# Improving a nanobody against ClpS, one variant at a time

The target is the core domain of the adaptor protein ClpS from Bacteroidota.

Target sequence: MTFSHADTDELILTEVIEELDSDNTGNVARLIVFNDEHNTFNWVIDCFMQVLNHSEAQAEQLALLIHLKGKATVKTAPKSVLKPFKDSLTDKGLSVIIEEDSGK

Starting nanobody, the first baseline, numbered sequentially like the target: QVQLQESGGGLVQPGGSLRLSCIASGRTSSILAMGWFRQVPGKERTFVSGITWKHGTTYYVNSVKGRFTISRDRAKNTVYLQMNSLKPEDTAVYYCAALLYDSPGQYWGQGTQVTVSS

Here is the predicted structure of the unmutated complex.
């Protein structure tokens, strides 16, 4: 029997960490990390702390959310702000995209 | 590897209470989180509640919020699920689950039956 991700609207995706950036240049986009079967939780958590400056608790919450739901938004900012974060997380072996709002 | 052993299931009347326990053994120093899933025959296993090991952050599915309480005892490598105000729709096999910091994937117990009927 295959397990799907739980219906977990109680799992709070805490987007508050994404509003630390006061530089508002360009359109808002989302940095999205997908679950993979190769990286350990330890590595994912360290990447979020080192690259995104998340607290350990926030990084744990996001890593769990990615595991349970298959993906999570880990930062929201203009695309130009997200690009170096995406590149760094990708270099560290995570599956990462930037998802823009429409038309850009 | 970690091994998980559940206990505390049984038959109760609606409105009753049960306390599930799950003891972890093996590589317990690597536990990131533990929790509970449940499965009704013919349906997929679904998330119920979880707790992070180091920080103690708790998570609940909406249908059990306010009725179930998850807790852990790090010294005993045990997670607990206190289930109050039980309803017939809580009837399921309850599985303990664990996530480790240094391994991908999820570890499962064998399950314990909870039956809520009058």
């Amino acid at each position: 029997m295959t397990f799907s991700h739980a219906d977990t609207d109680e799992l709070i995706l805490t987007e508050v960490i994404e509003e630390l950036d006061s530089d508002n240049t360009g359109n808002v986009a989302r940095l999205i990390v997908f679950n993979d079967e190769h990286n350990t939780f330890n590595w994912v958590i360290d990447c979020f702390m080192q690259v995104l400056n998340h607290s350990e608790a926030q990084a744990e919450q996001l890593a769990l959310l990615i595991h349970l739901k298959g993906k999570a938004t880990v930062k929201t900012a203009p695309k130009s702000v997200l690009k170096p974060f995406k590149d760094s997380l990708t270099d560290k072996g995570l599956s990462v995209i930037i998802e823009e709002d429409s038309g850009k | 590897q970690v091994q998980l052993q559940e206990s505390g299931g049984g038959l109760v009347q609606p409105g009753g209470s049960l306390r599930l326990s799950c003891i972890a053994s093996g590589r317990t120093s690597s536990i990131l989180a533990m929790g509970w899933f449940r499965q009704v025959p013919g349906k997929e296993r679904t998330f119920v509640s979880g707790i992070t090991w180091k920080h103690g952050t708790t998570y609940y599915v909406n249908s059990v919020k306010g009725r179930f309480t998850i807790s852990r005892d790090r010294a005993k490598n045990t997670v607990y699920l206190q289930m109050n105000s039980l309803k017939p729709e809580d009837t399921a096999v309850y599985y303990c689950a664990a996530l480790l910091y240094d391994s991908p994937g999820q570890y499962w117990g064998q399950g314990t039956q909870v039956t809520v009927s009058s």

All structures here, and every rise, fall or tie in binding, are computed estimates rather than measurements.

Variant 1. Given K54Y/L99K/Q106N, the variant is expected to fall short of the baseline in binding the target. In the baseline, K54 in CDR2 forms a salt bridge with the target's E56, while in CDR3 L99 packs on F41 and H67 and Q106 hydrogen-bonds to H67. The variant's own pose is too uncertain to show what replaces these contacts. One plausible problem is L99K, which sets a charge against the aromatic ring of F41, but the three replacements cannot be separated. The baseline stays.

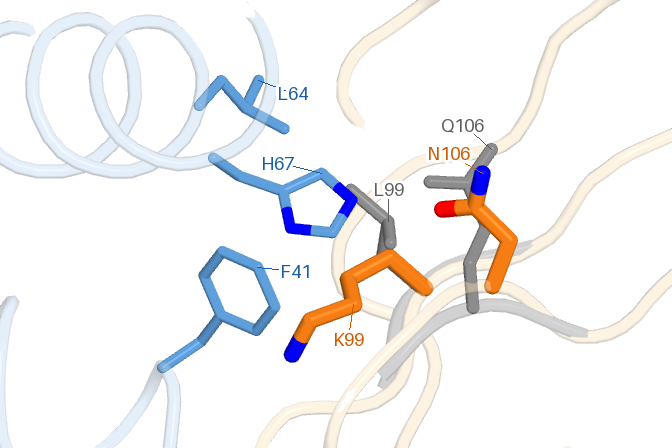
L99K and Q106N near the target's F41, L64 and H67, with old side chains gray, new ones orange, target residues blue, and the variant laid onto the earlier design's pose. Each close-up shows one of several predicted models, with close polar atoms joined by dashes; the text follows the consensus of the predictions, so the two can differ.

Variant 2. The Y101W variant is predicted to lose affinity for the target. Y101, in CDR3, packs on the target's I45 and hydrogen-bonds to E60, while its backbone hydrogen-bonds with the backbone of F41 and N42. The model gives no trustworthy position for W101, so its contacts remain unknown. Tryptophan is aromatic too, but larger, and may not fit the space that tyrosine occupies. The baseline is unchanged.

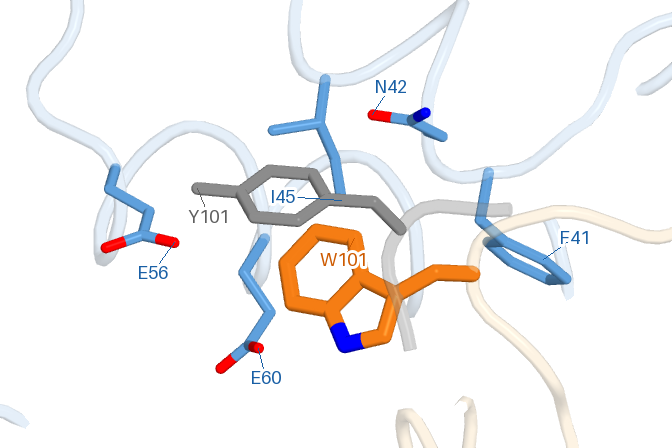
Y101W with the target's F41, N42, I45, E56 and E60.

Variant 3. Once Y101H is made, the binder is predicted to grip the target about as tightly as the baseline does. H101 keeps the backbone hydrogen bonds with F41 and N42. Its side chain gives up I45 and E60, but now packs on N42 and hydrogen-bonds to it. Histidine is a smaller polar ring, and its new contacts with N42 probably make up for those lost. With no gain, the replacement is not carried forward.

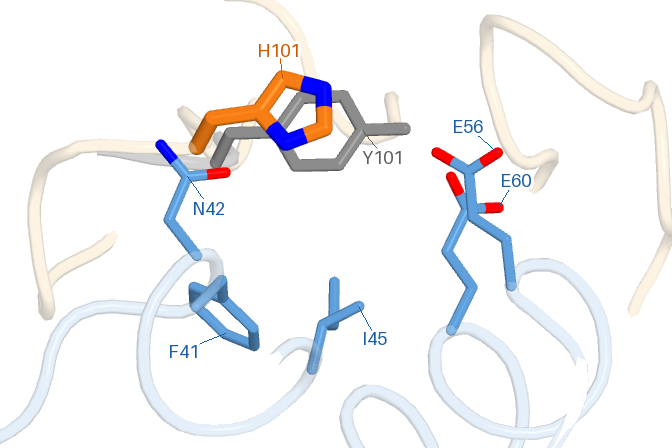
Y101H with the target's F41, N42, I45, E56 and E60.

Variant 4. Substitution set K54R/Y59D/D102Y; predicted standing against the baseline: underperforms it. K54 pairs with the target's E56, Y59 in CDR2 packs on L64, and D102 in CDR3 only grazes T40. None of the new side chains can be placed reliably. K54R keeps the positive charge, so a likelier suspect is Y59D, which puts a negative charge beside greasy L64. That is an inference, since the three were made together. The baseline stays.

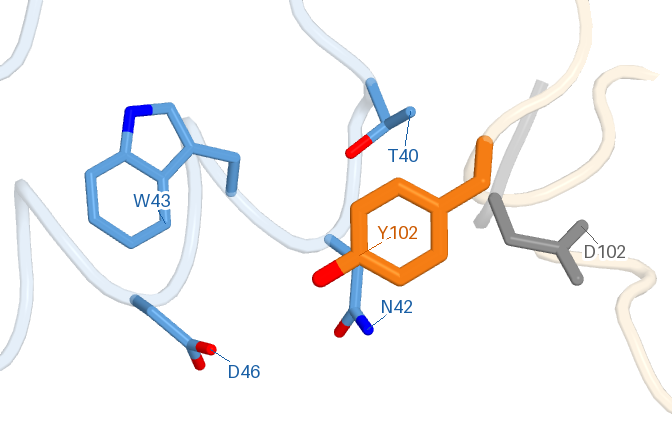
D102Y near the target's T40, N42, W43 and D46, with the variant laid onto the earlier design's pose.

Variant 5. Owing to L32I/Y101R/G105Y, the complex is predicted to weaken greatly. L32, in CDR1, packs on the target's F41 and E60; Y101 holds F41, N42, I45 and E60; G105, in CDR3, has only slight contact with F41. The modelled contacts of the replacements are too unsure to read. Y101R may hurt by trading an aromatic ring for a charged chain next to oily I45, though the blame cannot be assigned to one edit. The baseline is kept.

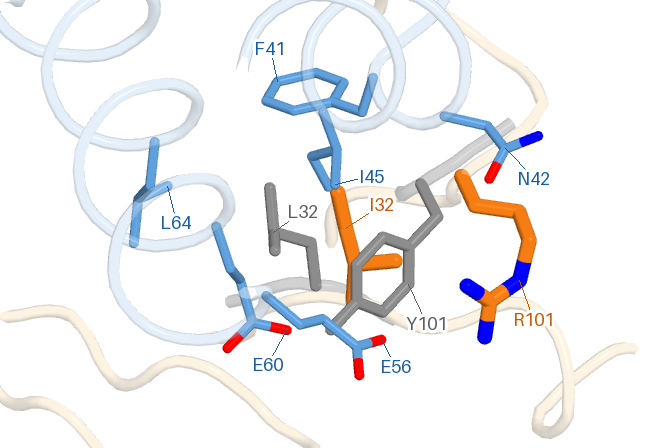
Y101R and L32I with the target's F41, N42, I45, E56, E60 and L64.

Variant 6. In the P104T variant, recognition of the target is predicted to be far better than in the baseline. P104, in CDR3, makes only light contact with the target's E37, N39 and T40, whereas T104 packs on E37, H38 and T40. Elsewhere, the binder's F37 now packs on F3, and its T57 packs on Q61 and hydrogen-bonds to it. Threonine, being polar, probably suits this polar loop better than proline does. P104T is carried forward into the new baseline.

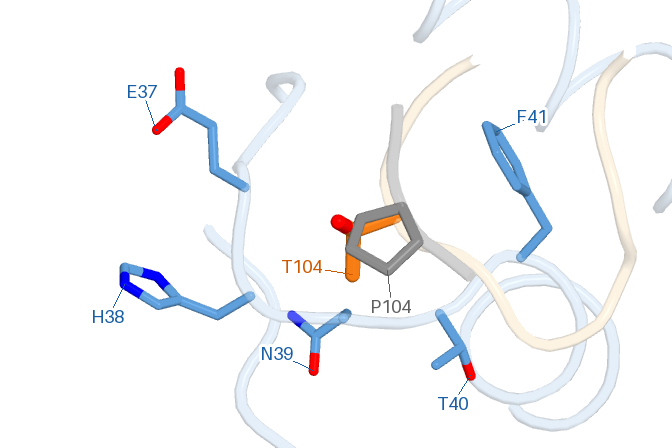
P104T with the target's E37, H38, N39, T40 and F41.

Variant 7. Given T57A/L100R/Y101F, the variant is expected to fall far short of the baseline in binding the target. T57, in CDR2, had been hydrogen-bonding to the target's Q61; L100, in CDR3, lies at the edge of F41; Y101 contacts F41, N42, I45 and E60. The new side chains have no dependable placement. Alanine lacks the hydroxyl that T57 offers Q61, which may contribute, but the set does not show which replacement matters most. The baseline stays.

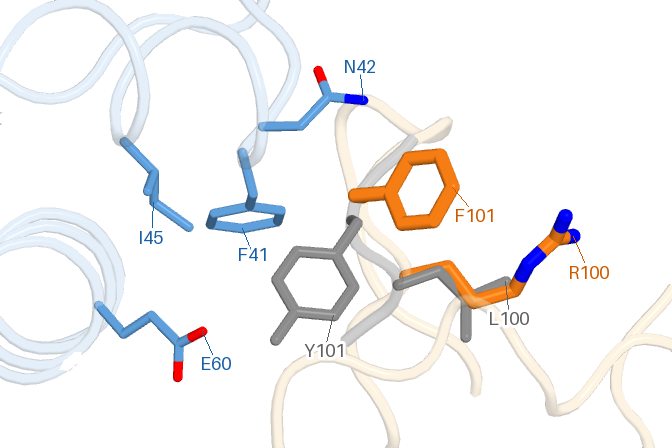
Y101F and L100R near the target's F41, N42, I45 and E60, with the variant laid onto the earlier design's pose.

Variant 8. The G105R variant is predicted to lose affinity for the target. G105, in CDR3, sits beside the target's F41 and H67 and makes little contact with either. R105 finds no lasting contact with the target. Glycine has no side chain, so a long, charged one probably crowds this tight spot without earning anything in return. The baseline is unchanged.

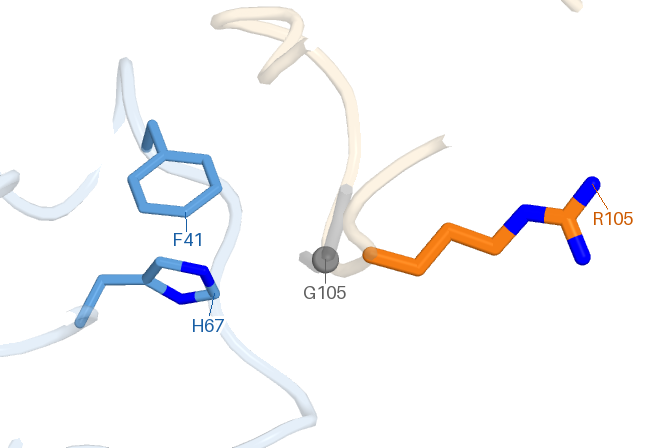
G105R with the target's F41 and H67.

Variant 9. Once L32R is made, the binder is predicted to grip the target much more loosely than the baseline does. L32 packs on the target's F41, I45 and E60. Where R32 goes is unclear in the model. E60 could in principle attract its positive charge, but F41 and I45 offer a greasy surface that suits leucine better, which is the likely reason for the drop. The baseline stays.

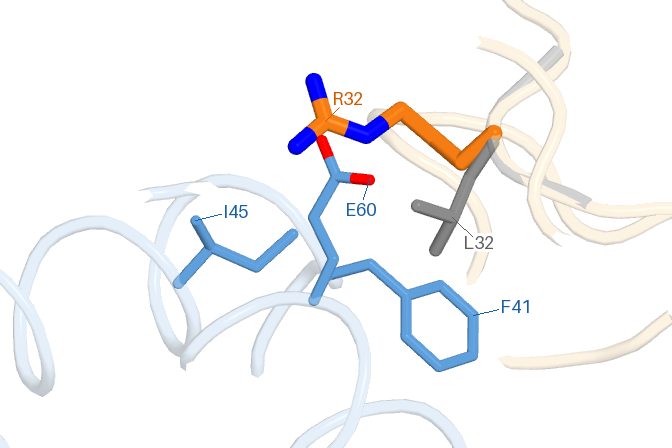
L32R near the target's F41, I45 and E60, with the variant laid onto the earlier design's pose.

Variant 10. Substitution set Q106E; predicted standing against the baseline: outperforms it. In the current baseline, Q106 hydrogen-bonds to the target's H67. E106 keeps that bond and packs on H67 as well, while the binder's A33 newly packs on L64. Glutamate is negatively charged and histidine can carry a positive charge, so a favorable attraction is a reasonable inference. Q106E joins P104T in the new baseline.

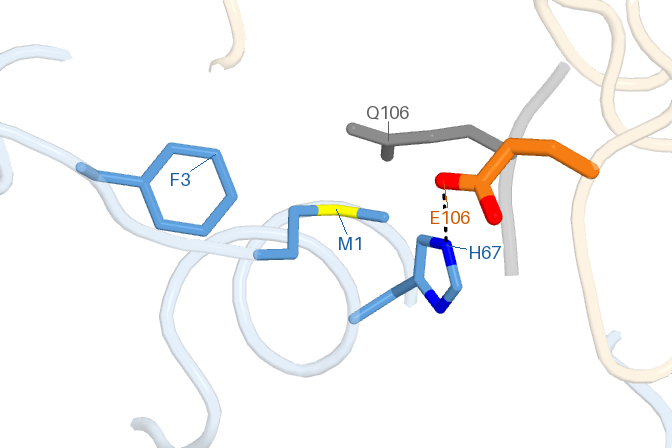
Q106E with the target's M1, F3 and H67.

Variant 11. Owing to L32F/H55F/Y59L, the complex is predicted to strengthen. F32 keeps the contacts with the target's F41, I45 and E60 and adds L64. In CDR2, H55 packs on A57 alone, while F55 also reaches E56 and E60. L59 still packs on L64 but loses tyrosine's hydrogen bond to the backbone of Q61. Elsewhere, the binder's R45 gains contacts with M1 and S4, and T46 a hydrogen bond to D7. Extra nonpolar surface probably helps, but the three share the credit. All are carried forward.

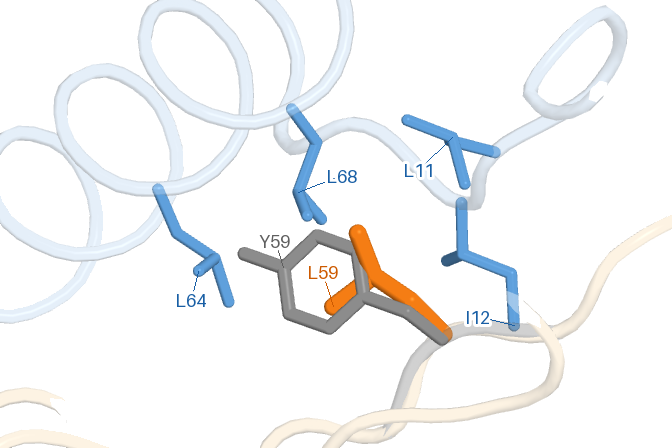
Y59L with the target's L11, I12, L64 and L68, the old binder laid onto the new pose.

Variant 12. In the F32N variant, recognition of the target is predicted to be far poorer than in the baseline. F32 packs on the target's F41, I45, E60 and L64. N32 has no position the model can vouch for. Asparagine is small and polar, so it probably cannot replace the nonpolar packing that phenylalanine supplies here. The baseline keeps F32.

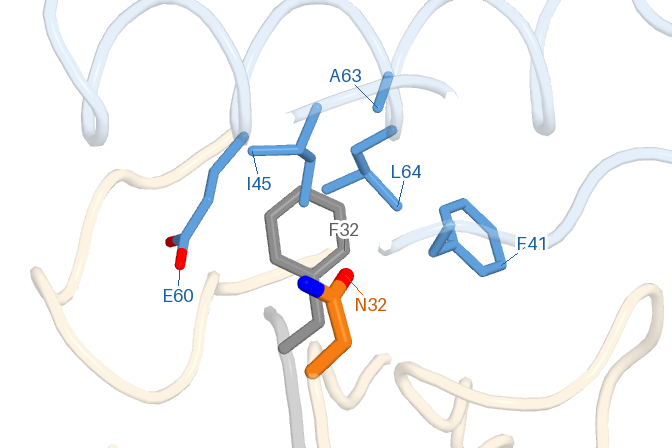
F32N with the target's F41, I45, E60, A63 and L64.

Variant 13. Given T52E, the variant is expected to fall short of the baseline in binding the target. T52, in CDR2, lightly brushes the target's E60 and L64. E52 packs on E60, and the two negative charges lie close together; their repulsion is the likely cost. F32 gains A63, but R45 loses its contacts with M1 and S4, and T46 its hydrogen bond to D7. The baseline is unchanged.

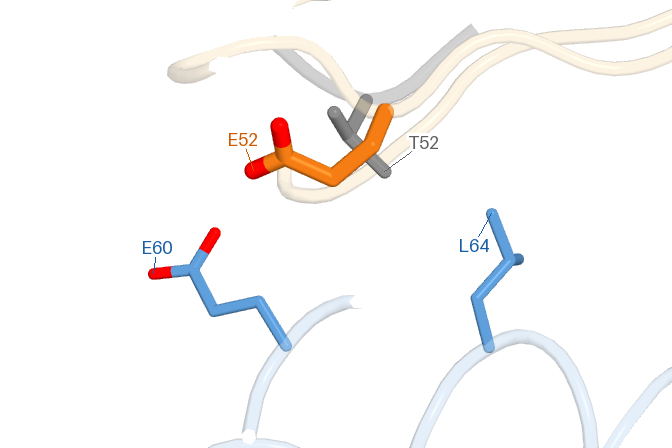
T52E with the target's E60 and L64.

Variant 14. The L59E/L100I/T104L variant is predicted to lose affinity for the target. The whole pose shifts. E59 packs on the target's L65 instead of L64, I100 touches F41 as lightly as L100 did, and L104 trades E37 for N39 while keeping H38 and T40. The binder's F37 also loses F3. A charged glutamate among leucines is a plausible weakness, though the combination leaves that unproven. The baseline stays.

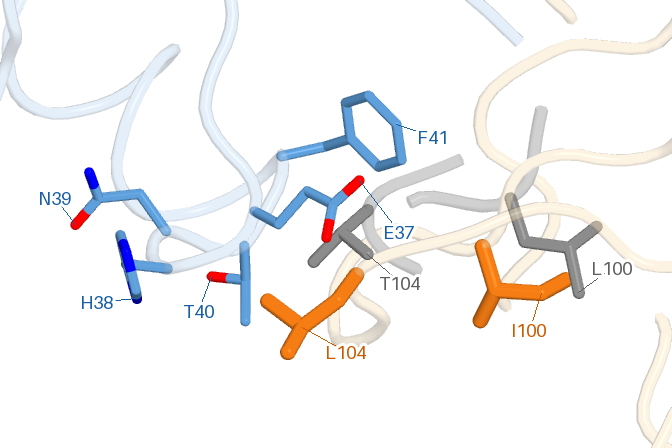
T104L and L100I with the target's E37, H38, N39, T40 and F41.

Variant 15. Once K54L is made, the binder is predicted to grip the target about as tightly as the baseline does. K54 packs on the target's E56 and forms a salt bridge with it; uncharged L54 cannot, and only skims E56 and E60. The pose shifts, and contacts from R45 to M1 and from T46 to D7 disappear. The listed contacts do not explain why so little changes overall. K54 remains in the baseline.

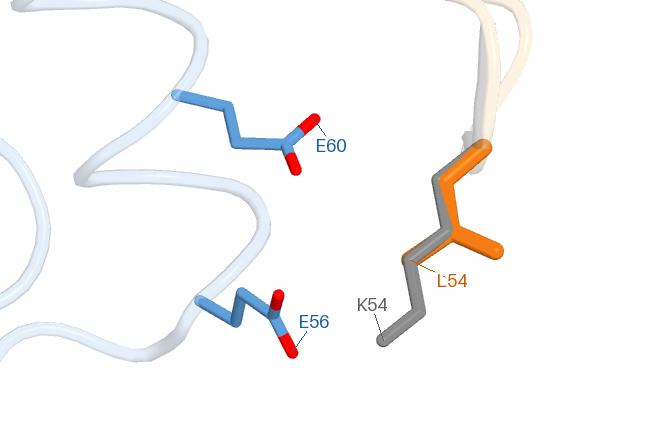
K54L with the target's E56 and E60, the old binder laid onto the new pose.

Variant 16. Substitution set L99F/Y101T/T104I; predicted standing against the baseline: underperforms it. F99 keeps the target's F41 and H67 and adds L64, and I104 packs on the same E37, H38 and T40 as T104. T101 retains the backbone hydrogen bonds with F41 and N42, but its side chain loses N42, I45 and E60. Threonine's small size probably leaves that space underfilled, although the other replacements may also matter. The baseline stays.

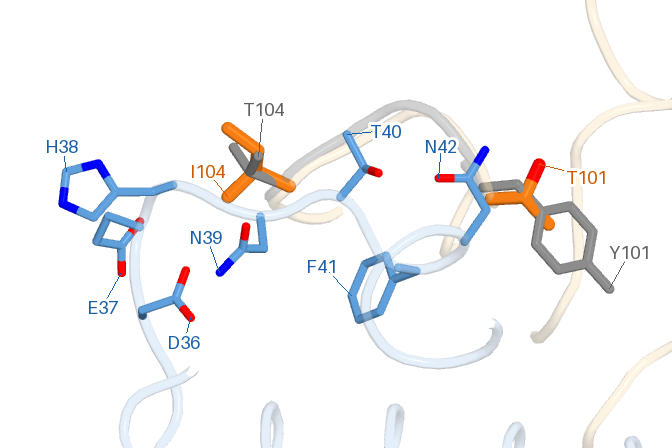
T104I and Y101T with the target's D36, E37, H38, N39, T40, F41 and N42.

Variant 17. Owing to L99M/Y101K/E106S, the complex is predicted to weaken greatly. M99 packs on the target's F41 and H67 just as L99 does. K101 keeps N42 but loses F41, I45 and E60, while S106 still hydrogen-bonds to H67 but no longer packs on F3. Lysine lacks tyrosine's aromatic ring, a likely part of the loss, yet E106S could contribute too. The baseline is unchanged.

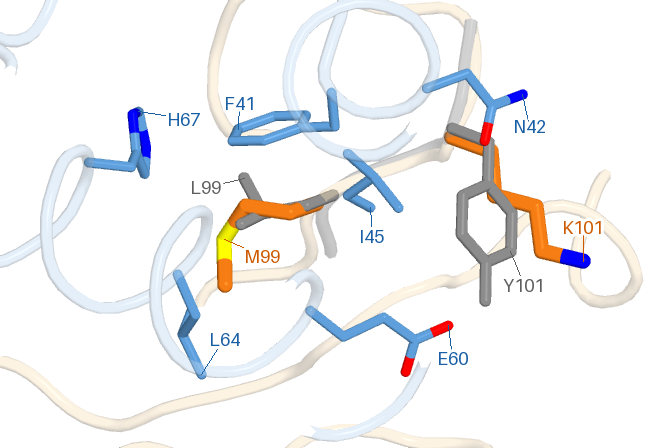
Y101K and L99M with the target's F41, N42, I45, E60, L64 and H67.

Variant 18. In the T104N variant, recognition of the target is predicted to equal that of the baseline. T104 packs on the target's E37, H38 and T40. N104 packs only on E37, but its side chain hydrogen-bonds to the backbone of E37 and H38. Those polar contacts probably offset the lost packing. T46 also loses D7, and N62 loses E10. T104 is retained.

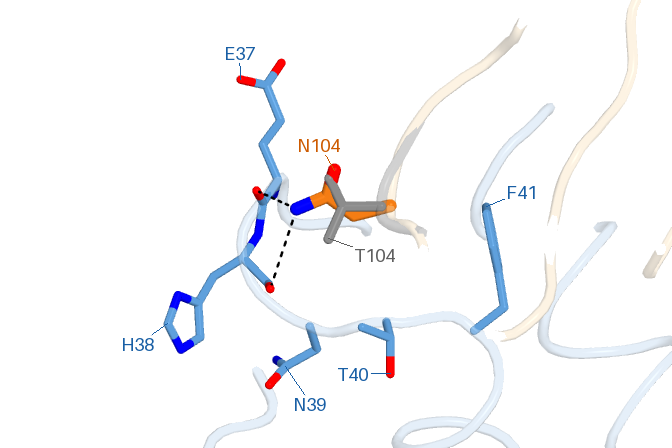
T104N with the target's E37, H38, N39, T40 and F41.

The overall best is therefore the baseline set by variant 11, carrying L32F/H55F/Y59L/P104T/Q106E and predicted to bind far better than the starting nanobody.

Best design: QVQLQESGGGLVQPGGSLRLSCIASGRTSSIFAMGWFRQVPGKERTFVSGITWKFGTTLYVNSVKGRFTISRDRAKNTVYLQMNSLKPEDTAVYYCAALLYDSTGEYWGQGTQVTVSS

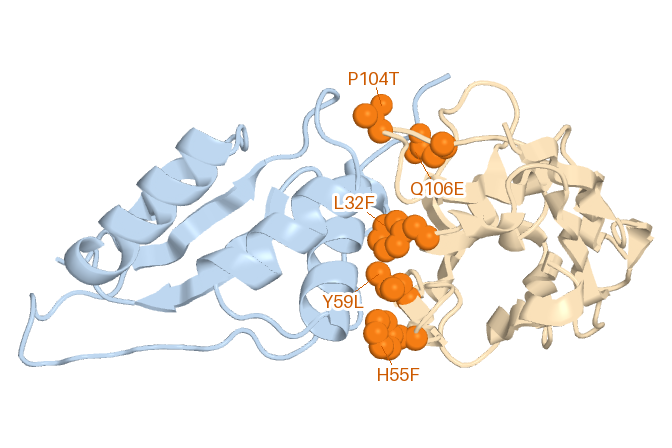
The whole final complex, with the target pale blue, the binder pale orange, and the side chains that differ from the start shown as orange spheres.

What this target wants from a binder, as far as the predictions go, is a nonpolar center with selected polar contacts around it. Position 32 faces F41, I45, E60 and L64 and favors a large nonpolar side chain; arginine and asparagine, each tried alone, are both predicted to be far worse. Phenylalanine at 55 and leucine at 59 belong to a favorable set, but their separate contributions are unknown. Acidic replacements at 59 appear only in weaker combinations, so they are a caution rather than a proven fault.

In CDR3, position 101 favors tyrosine, with histidine a predicted equal and tryptophan worse. Arginine, phenylalanine, threonine and lysine all appear there in weaker sets, where other edits share the blame. Leucine at 99 packs on F41 and H67, and no set that replaces it improves the prediction. Position 104 favors threonine over proline beside E37, H38 and T40, and asparagine does equally well. Position 106 favors glutamate next to H67.

Two things are best avoided: a bulky charged side chain at 105, where glycine fits, and a negative charge at 52, close to the target's E60. The salt bridge from K54 to E56 looks reasonable but dispensable, since leucine there is predicted to do as well. A visible contact, then, is not always one that the binder needs.